# Mutating a minibinder against a heavy metal resistance protein

The target is a heavy metal resistance protein from Pacificimonas flava, or possibly one domain of it.

Target sequence: MADQASGLHEFVHEELDLTEAQERQLDALELRYAPERSSLEKKLAAANRKLAAAIKSEHRYGPRVSLAIENVHQILGDMQKTTVDHVFAMRELLSAEQRVEFDRRVNEALTRAED

Starting binder sequence: SDDEREIAKAYLKPLREYAEANGASEELREEVEEMLDEVENGDPTDEELQEILVRMFERKYEAYQEMLERIQ

Co-folded model of the target and the binder:
């Protein structure tokens, strides 16, 4: 059940009967968003390693751990904002009928309705 | 220590709530319950509590990334 198509971009191209123009527009959106996503993922991995080191060295919830947590949360917030912006940008390119299926898929992905 | 135990619970309980609200995998939900059970009902050393916290943060952020990937 959890091994469906990996992401929303793939779902849109495969299931929504896009026109050729819509396909090109959505591919252009992916090219715009993918580099920022990749950069944030790398920053998050580095921030997670720093948090683990702070926990093991400080032995408590002290200023080093607190700062490391705040840094991770900033990066996660940036990732969430970028992702939500991308979702709305994709939705804007769809017809009203396509949006019904898109919205259903987004809700399923956010709640994992079939776990 | 009791202080470290309370810190671990303070981070694990919100992760449990996040996992339930956001459709996390069964594996993550089971892992979080195991960590909570050890913190609440086991007798972990302070070193074991630190490892649980590290693991908890790793799983929390991995689950968040997995959720975002589902809508990318």
């Amino acid at each position: 059940m959890a091994d469906q198509a990996s992401g929303l971009h793939e779902f849109v191209h495969e299931e929504l009967d896009l026109t050729e123009a819509q396909e090109r527009q959505l591919d252009a959106l992916e090219l715009r968003y993918a580099p920022e996503r990749s950069s944030l993922e790398k920053k998050l991995a580095a921030a997670n390693r720093k948090l683990a080191a702070a926990i093991k060295s400080e032995h408590r919830y002290g200023p080093r751990v607190s700062l490391a947590i705040e840094n991770v949360h900033q990066i996660l917030g940036d990732m969430q904002k970028t992702t939500v912006d991308h979702v709305f940008a994709m939705r804007e390119l769809l017809s009203a009928e396509q949006r019904v299926e898109f919205d259903r898929r987004v809700n399923e992905a956010l709640t994992r309705a079939e776990d | 220590s009791d202080d470290e135990r309370e810190i671990a619970k303070a981070y694990l309980k919100p992760l449990r709530e996040y996992a339930e609200a956001n459709g996390a995998s069964e594996e993550l939900r089971e892992e979080v319950e195991e960590m909570l059970d050890e913190v609440e009902n086991g007798d972990p050393t302070d070193e074991e509590l630190q490892e649980i916290l590290v693991r908890m943060f790793e799983r929390k952020y991995e689950a968040y990334q997995e959720m975002l990937e589902r809508i990318q």

All structures here are computer models, and every effect on binding is predicted from them rather than measured.

## Step 1: R70L

Problem: Arg70, in the binder's third helix, hydrogen bonds to the backbone of target Ala109 and rests against target Arg112, despite their shared positive charge. Does R70L favour binding or disfavour it?

Solution: It is predicted to disfavour it, so the starting design remains the current lead. No reliable bound arrangement emerges. Leucine removes the repulsion, but the side-chain hydrogen bond it gives up may matter more.

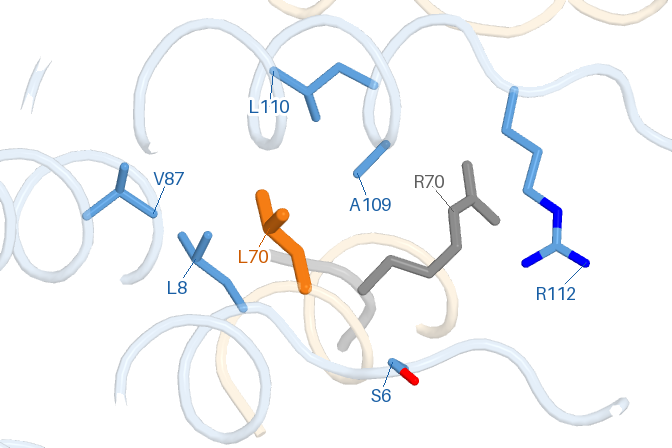
R70L, with the old side chain in gray, the new in orange, and target residues including Ala109 and Arg112 in blue. Each close-up shows one of several predicted models, with close polar atoms joined by dashes; a bond that most other predictions lack is treated as absent in the text.

## Step 2: S25D, E51T and L68F

Problem: Binder Leu68, in helix 3, nestles against target Met79, Gln80 and Thr83. The binder's loop residue Ser25 grazes target Arg112, and its Glu51 has no steady partner. Do S25D, E51T and L68F undermine what the current lead does well?

Solution: Yes, they undermine predicted binding and are dropped. The variant cannot be placed with confidence. Phenylalanine may be too bulky for leucine's site, though the other mutations could share the blame.

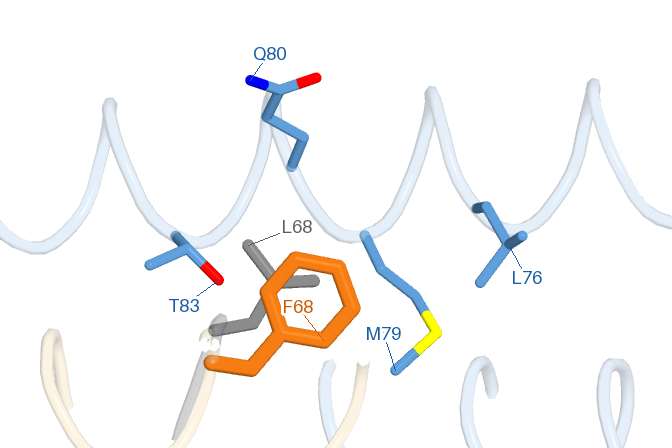
L68F beside target Leu76, Met79, Gln80 and Thr83.

## Step 3: Q50D

Problem: Binder Gln50, early in helix 3, touches target His59 and hydrogen bonds to it. Frankly, is Q50D bad news for binding?

Solution: No, good news: predicted binding rises sharply, and this becomes the current lead. Asp50 keeps the hydrogen bond and now lies against target Ile55 and Lys56, while binder Ile7 gains contact with target Tyr61. A short, negative side chain probably suits the neighbourhood of that positive lysine.

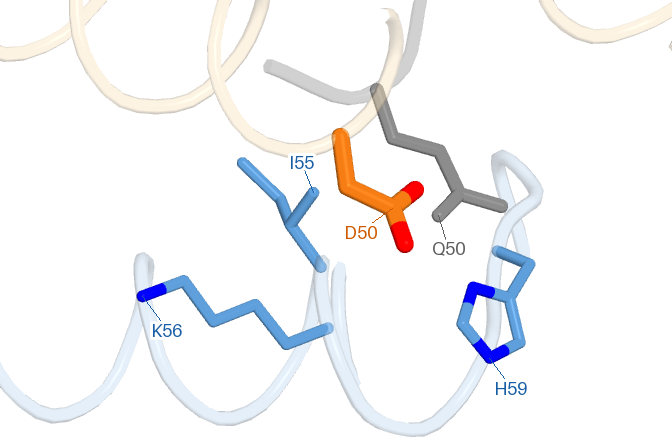
Q50D beside target Ile55, Lys56 and His59.

## Step 4: F57M and Y61F

Problem: Midway along helix 3, binder Phe57 covers target Leu51, Ile55 and Ile69. Binder Tyr61 meets target Val72, His73 and Leu76, hydrogen bonding to the histidine. Do F57M and Y61F favour binding or disfavour it?

Solution: They strongly disfavour it in the prediction, and neither is kept. Met57 loses target Ile55, while Phe61 gains target Leu51 but loses His73. Both the missing ring at 57 and the missing hydroxyl at 61 are plausible causes.

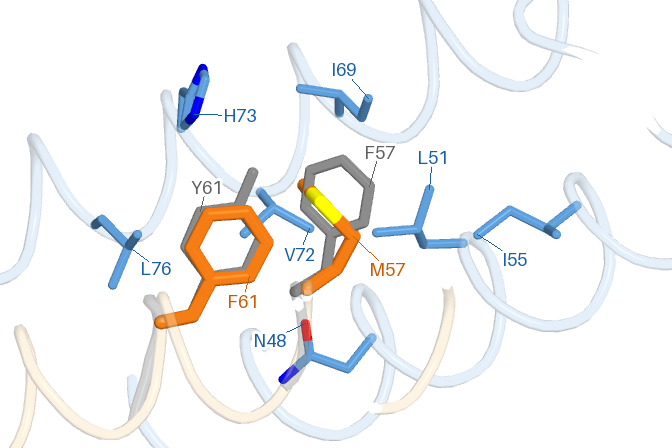
F57M and Y61F among target Leu51, Ile55, Ile69, Val72, His73 and Leu76.

## Step 5: E4H

Problem: Binder Glu4, in helix 1, only brushes target His59. Does E4H undermine the current lead's strengths?

Solution: No, predicted binding keeps pace, though the mutation is not adopted. His4 leans on target His59 and hydrogen bonds to its backbone, but binder Ile7 leaves target Tyr61. The gain and loss may cancel.

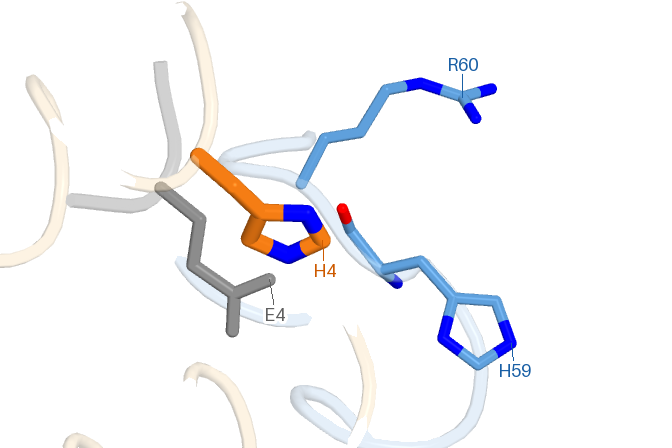
E4H beside target His59 and Arg60.

## Step 6: E4D, Y61W and I71G

Problem: Binder Ile71, at the end of helix 3, sits against target Thr83, Val87 and Leu110. Binder Glu4 skims target His59, and binder Tyr61 bonds to target His73. Are E4D, Y61W and I71G bad news for binding?

Solution: Yes, predicted binding suffers badly, and the current lead stays. With no dependable model of the complex, we can only infer why: glycine removes a nonpolar side chain and tends to loosen helices, while tryptophan may crowd its site.

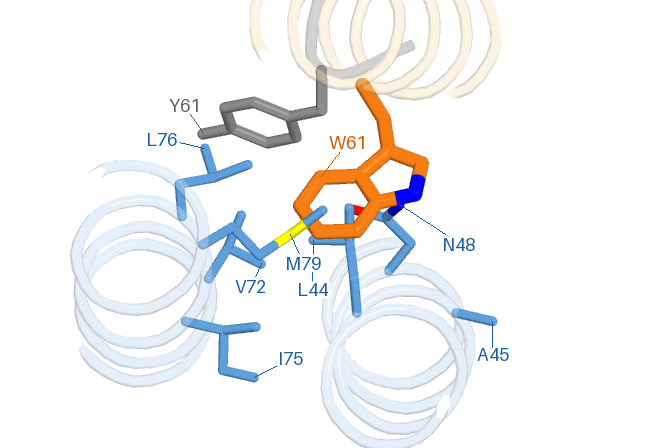
Y61W, overlaid on the earlier design's pose, near target Leu44, Asn48, Val72 and Leu76.

## Step 7: N22V, L68W and I71V

Problem: Binder Asn22, in helix 1, makes a backbone hydrogen bond to target Arg112. Binder Leu68 and Ile71 together cover target Met79, Gln80, Thr83, Val87 and Leu110. Do N22V, L68W and I71V favour binding or disfavour it?

Solution: They heavily disfavour computed binding and are discarded. Trp68 retains only target Thr83, Val71 retains only target Leu110, and Val22 loses the hydrogen bond. Binder Asp50 also slips off target Lys56. Tryptophan may be too large here and valine too short.

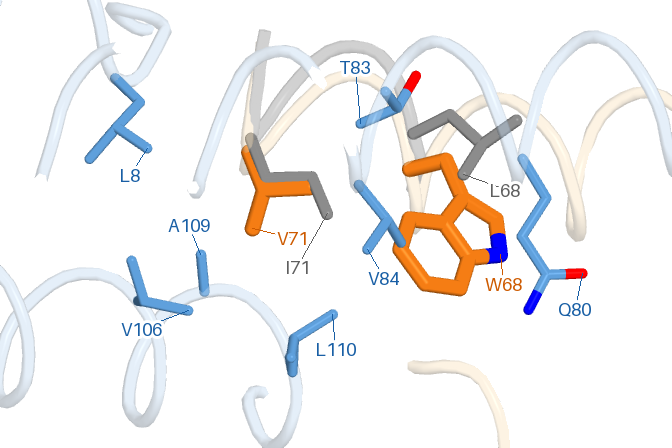
L68W and I71V near target Gln80, Thr83 and Leu110.

## Step 8: E4L, Y61A and Q72M

Problem: The binder's last residue, Gln72, pairs backbones with target His9, touches target Arg37 and Thr83, and hydrogen bonds to that threonine. Binder Glu4 hardly reaches target His59, whereas binder Tyr61 lies across target Val72, His73 and Leu76. Do E4L, Y61A and Q72M undermine the current lead?

Solution: Yes, predicted binding falls severely, and none is kept. The new contacts are uncertain, but shrinking tyrosine to alanine probably leaves a hole in the middle of the interface.

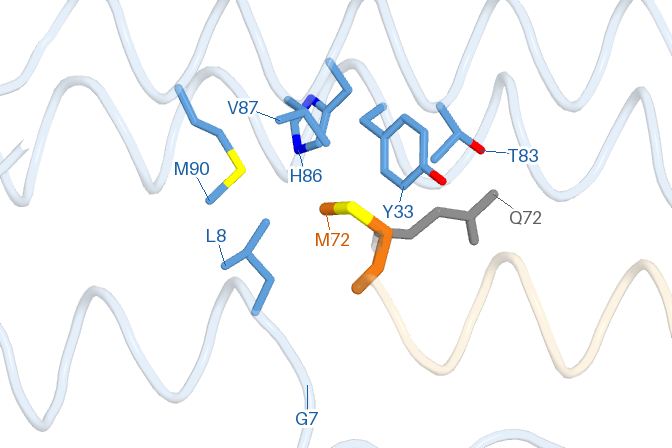
Q72M near target Leu8, Thr83, His86 and Met90.

## Step 9: D50Q and Y61S

Problem: Binder Asp50 engages target Ile55, Lys56 and His59, and binder Tyr61 holds the patch around target His73. Honestly, are D50Q and Y61S bad news?

Solution: Yes, expected binding suffers greatly, so the current lead stands. No convincing complex forms in the model. D50Q reverses the helpful mutation of step 3, and serine, despite its hydroxyl, is probably too short to replace tyrosine.

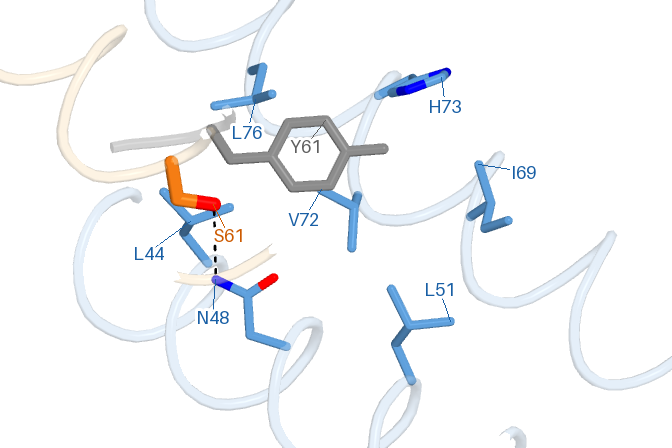
Y61S near target Val72, His73 and Leu76.

## Step 10: A21R, F57Y and Y64H

Problem: Binder Ala21, in helix 1, has no lasting target contact. Binder Phe57 meets target Leu51, Ile55 and Ile69, and binder Tyr64 touches target Leu76 and hydrogen bonds to target Gln80. Do A21R, F57Y and Y64H favour binding or disfavour it?

Solution: They disfavour modelled binding and are set aside. Arg21 finds no partner, Tyr57 keeps the same neighbours, and His64 loses the hydrogen bond. That loss, or a hydroxyl among nonpolar residues, may outweigh any relief as binder Glu69 parts from the similarly charged target Glu41.

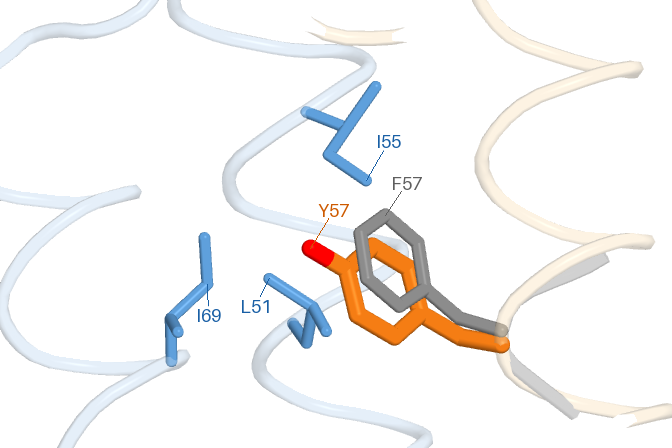
F57Y beside target Leu51, Ile55 and Ile69.

## Step 11: A21R, D46E and Q72S

Problem: Neither Ala21 nor Asp46, in binder helices 1 and 3, steadily touches the target, while binder Gln72 contacts target His9, Arg37 and Thr83. Do A21R, D46E and Q72S undermine what already works?

Solution: No, they build on it: predicted binding improves, and all three enter the current lead. The longer Glu46 reaches target His59, Ser72 makes backbone hydrogen bonds with target Leu8 and His9, and Arg21 grazes target Glu114. Binder Arg70 also escapes the nearby charge of target Arg112. Better contact at both ends of helix 3 may explain the gain, but no single mutation can claim it.

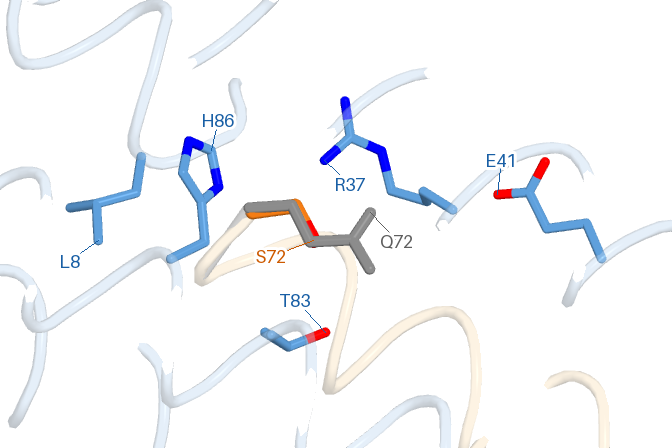
Q72S near target Leu8, Arg37 and Thr83.

## Step 12: I7K and Q65N

Problem: Binder Ile7, in helix 1, rests on target Tyr61, and binder Gln65, in helix 3, on target Leu44 and Met79. Are I7K and Q65N bad news for binding?

Solution: Yes, predicted binding drops steeply, and both are rejected. Lys7 still meets the tyrosine, but Asn65 scarcely reaches either partner, probably because it is shorter. Binder Glu4 and Asp50 also lose their packing against target His59 and Lys56, respectively.

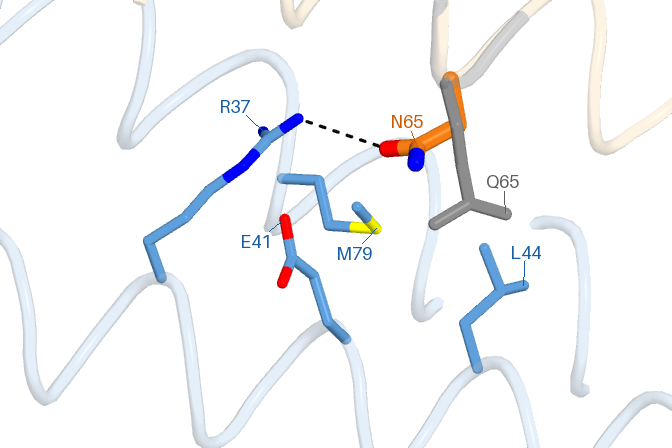
Q65N near target Leu44 and Met79.

## Step 13: E51H, Y61W and E69D

Problem: Binder Glu51 now forms a salt bridge with target Lys56. Binder Tyr61 bonds to target His73, and binder Glu69 lies near target Glu41. Do E51H, Y61W and E69D favour binding or disfavour it?

Solution: They are predicted to disfavour it greatly, leaving the current lead unchanged. His51 loses the salt bridge, and Asp69 keeps the repulsion. Trp61 gives up tyrosine's contacts and merely brushes target Leu44 and Asn48, suggesting that the larger ring does not fit.

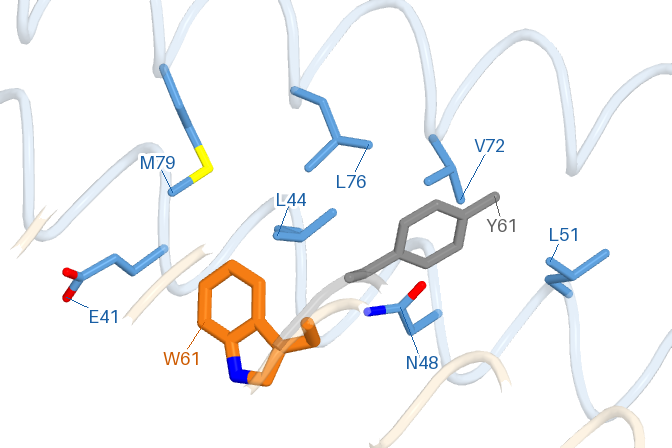
Y61W near target Leu44, Asn48, Val72 and Leu76.

## Step 14: I7Y and I71L

Problem: Binder Ile7 touches target Tyr61, and binder Ile71 touches target Thr83, Val87 and Leu110. Do I7Y and I71L undermine the current lead?

Solution: No, they build on its predicted binding, and both are carried forward. Tyr7 spans target Arg60 and Tyr61, and binder Tyr11 gains a hydrogen bond to the latter. Leu71 settles against target Thr83, Val106 and Ala109. The broad ring, leucine's different branching, or both may improve the fit.

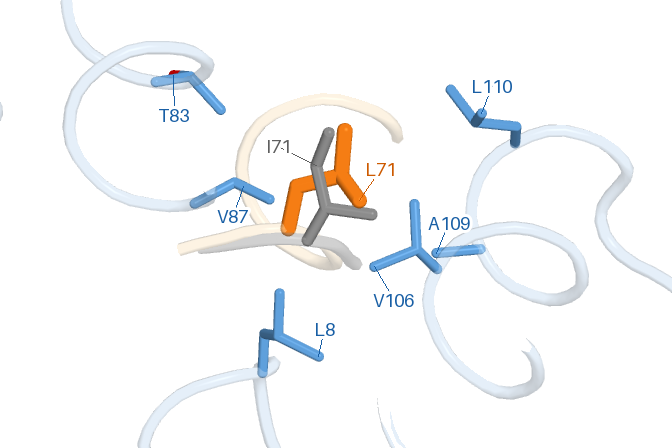
I71L among target Thr83, Val87, Val106, Ala109 and Leu110.

## Step 15: Y11F

Problem: Binder Tyr11, in helix 1, both packs against and hydrogen bonds to target Tyr61. Plainly put, is Y11F bad news?

Solution: No, the prediction is neutral news, and the current lead keeps its tyrosine. Phe11 loses the bond but touches target Tyr61 and Ile69. Either the hydroxyl matters little or the added packing compensates.

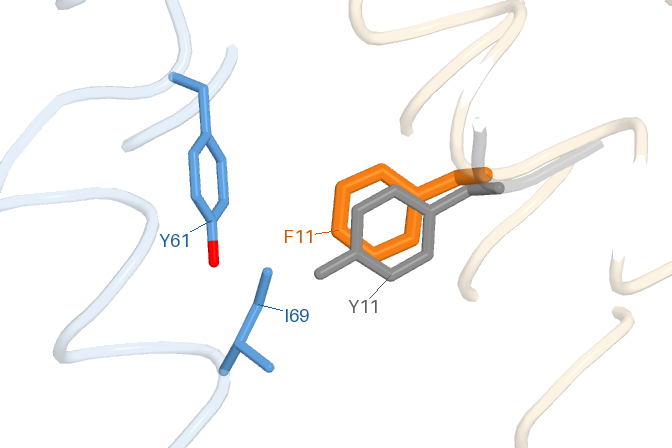
Y11F beside target Tyr61 and Ile69.

## Step 16: F57Y

Problem: Binder Phe57 occupies the nonpolar patch of target Leu51, Ile55 and Ile69. Does F57Y alone favour binding or disfavour it?

Solution: It disfavours predicted binding and is not kept. Tyr57 has the same neighbours, but binder Tyr7 loses target Arg60, and binder Tyr11 loses target Tyr61. Accommodating a hydroxyl in this oily patch may nudge helix 1 away.

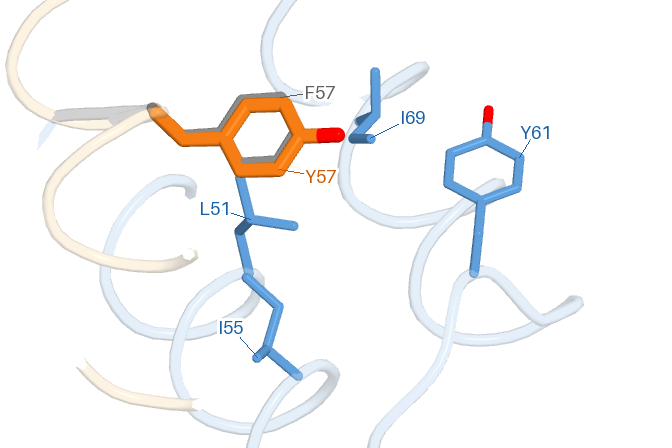
F57Y among target Leu51, Ile55, Tyr61 and Ile69.

## The resulting design

The best design carries I7Y, A21R, D46E, Q50D, I71L and Q72S, and is predicted to bind far better than the start, with a confidently modelled interface.

Final binder sequence: SDDEREYAKAYLKPLREYAERNGASEELREEVEEMLDEVENGDPTEEELDEILVRMFERKYEAYQEMLERLS

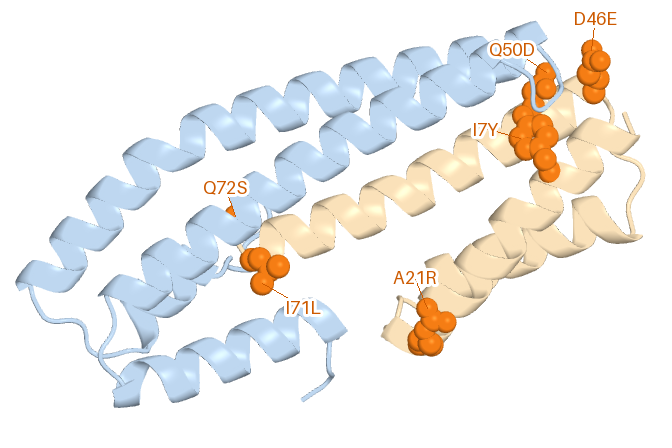
The final complex, with the target pale blue, the binder pale orange and the mutated side chains as orange spheres.

## What does this target want?

The predictions favour an interface carried by binder helix 3. Its Val54, Phe57, Leu68 and Leu71 supply nonpolar packing, while its Tyr61 and Tyr64 combine rings with hydrogen bonds to target His73 and Gln80.

Near target Lys56 and His59, they favour acidic binder residues: Asp50 is the only gain traced to a single mutation, and Glu46 and Glu51 add contacts alongside it. Aromatic rings at binder positions 7 and 11 appear to suit target Tyr61, and a small serine at 72 accommodates backbone pairing with target Leu8 and His9.

In the binder, the predictions argue against leucine at 70 and tyrosine at 57. They also discourage replacing Tyr61, enlarging Leu68, or shortening the side chains at 65 and 71, although those warnings come only from mutations made in combination.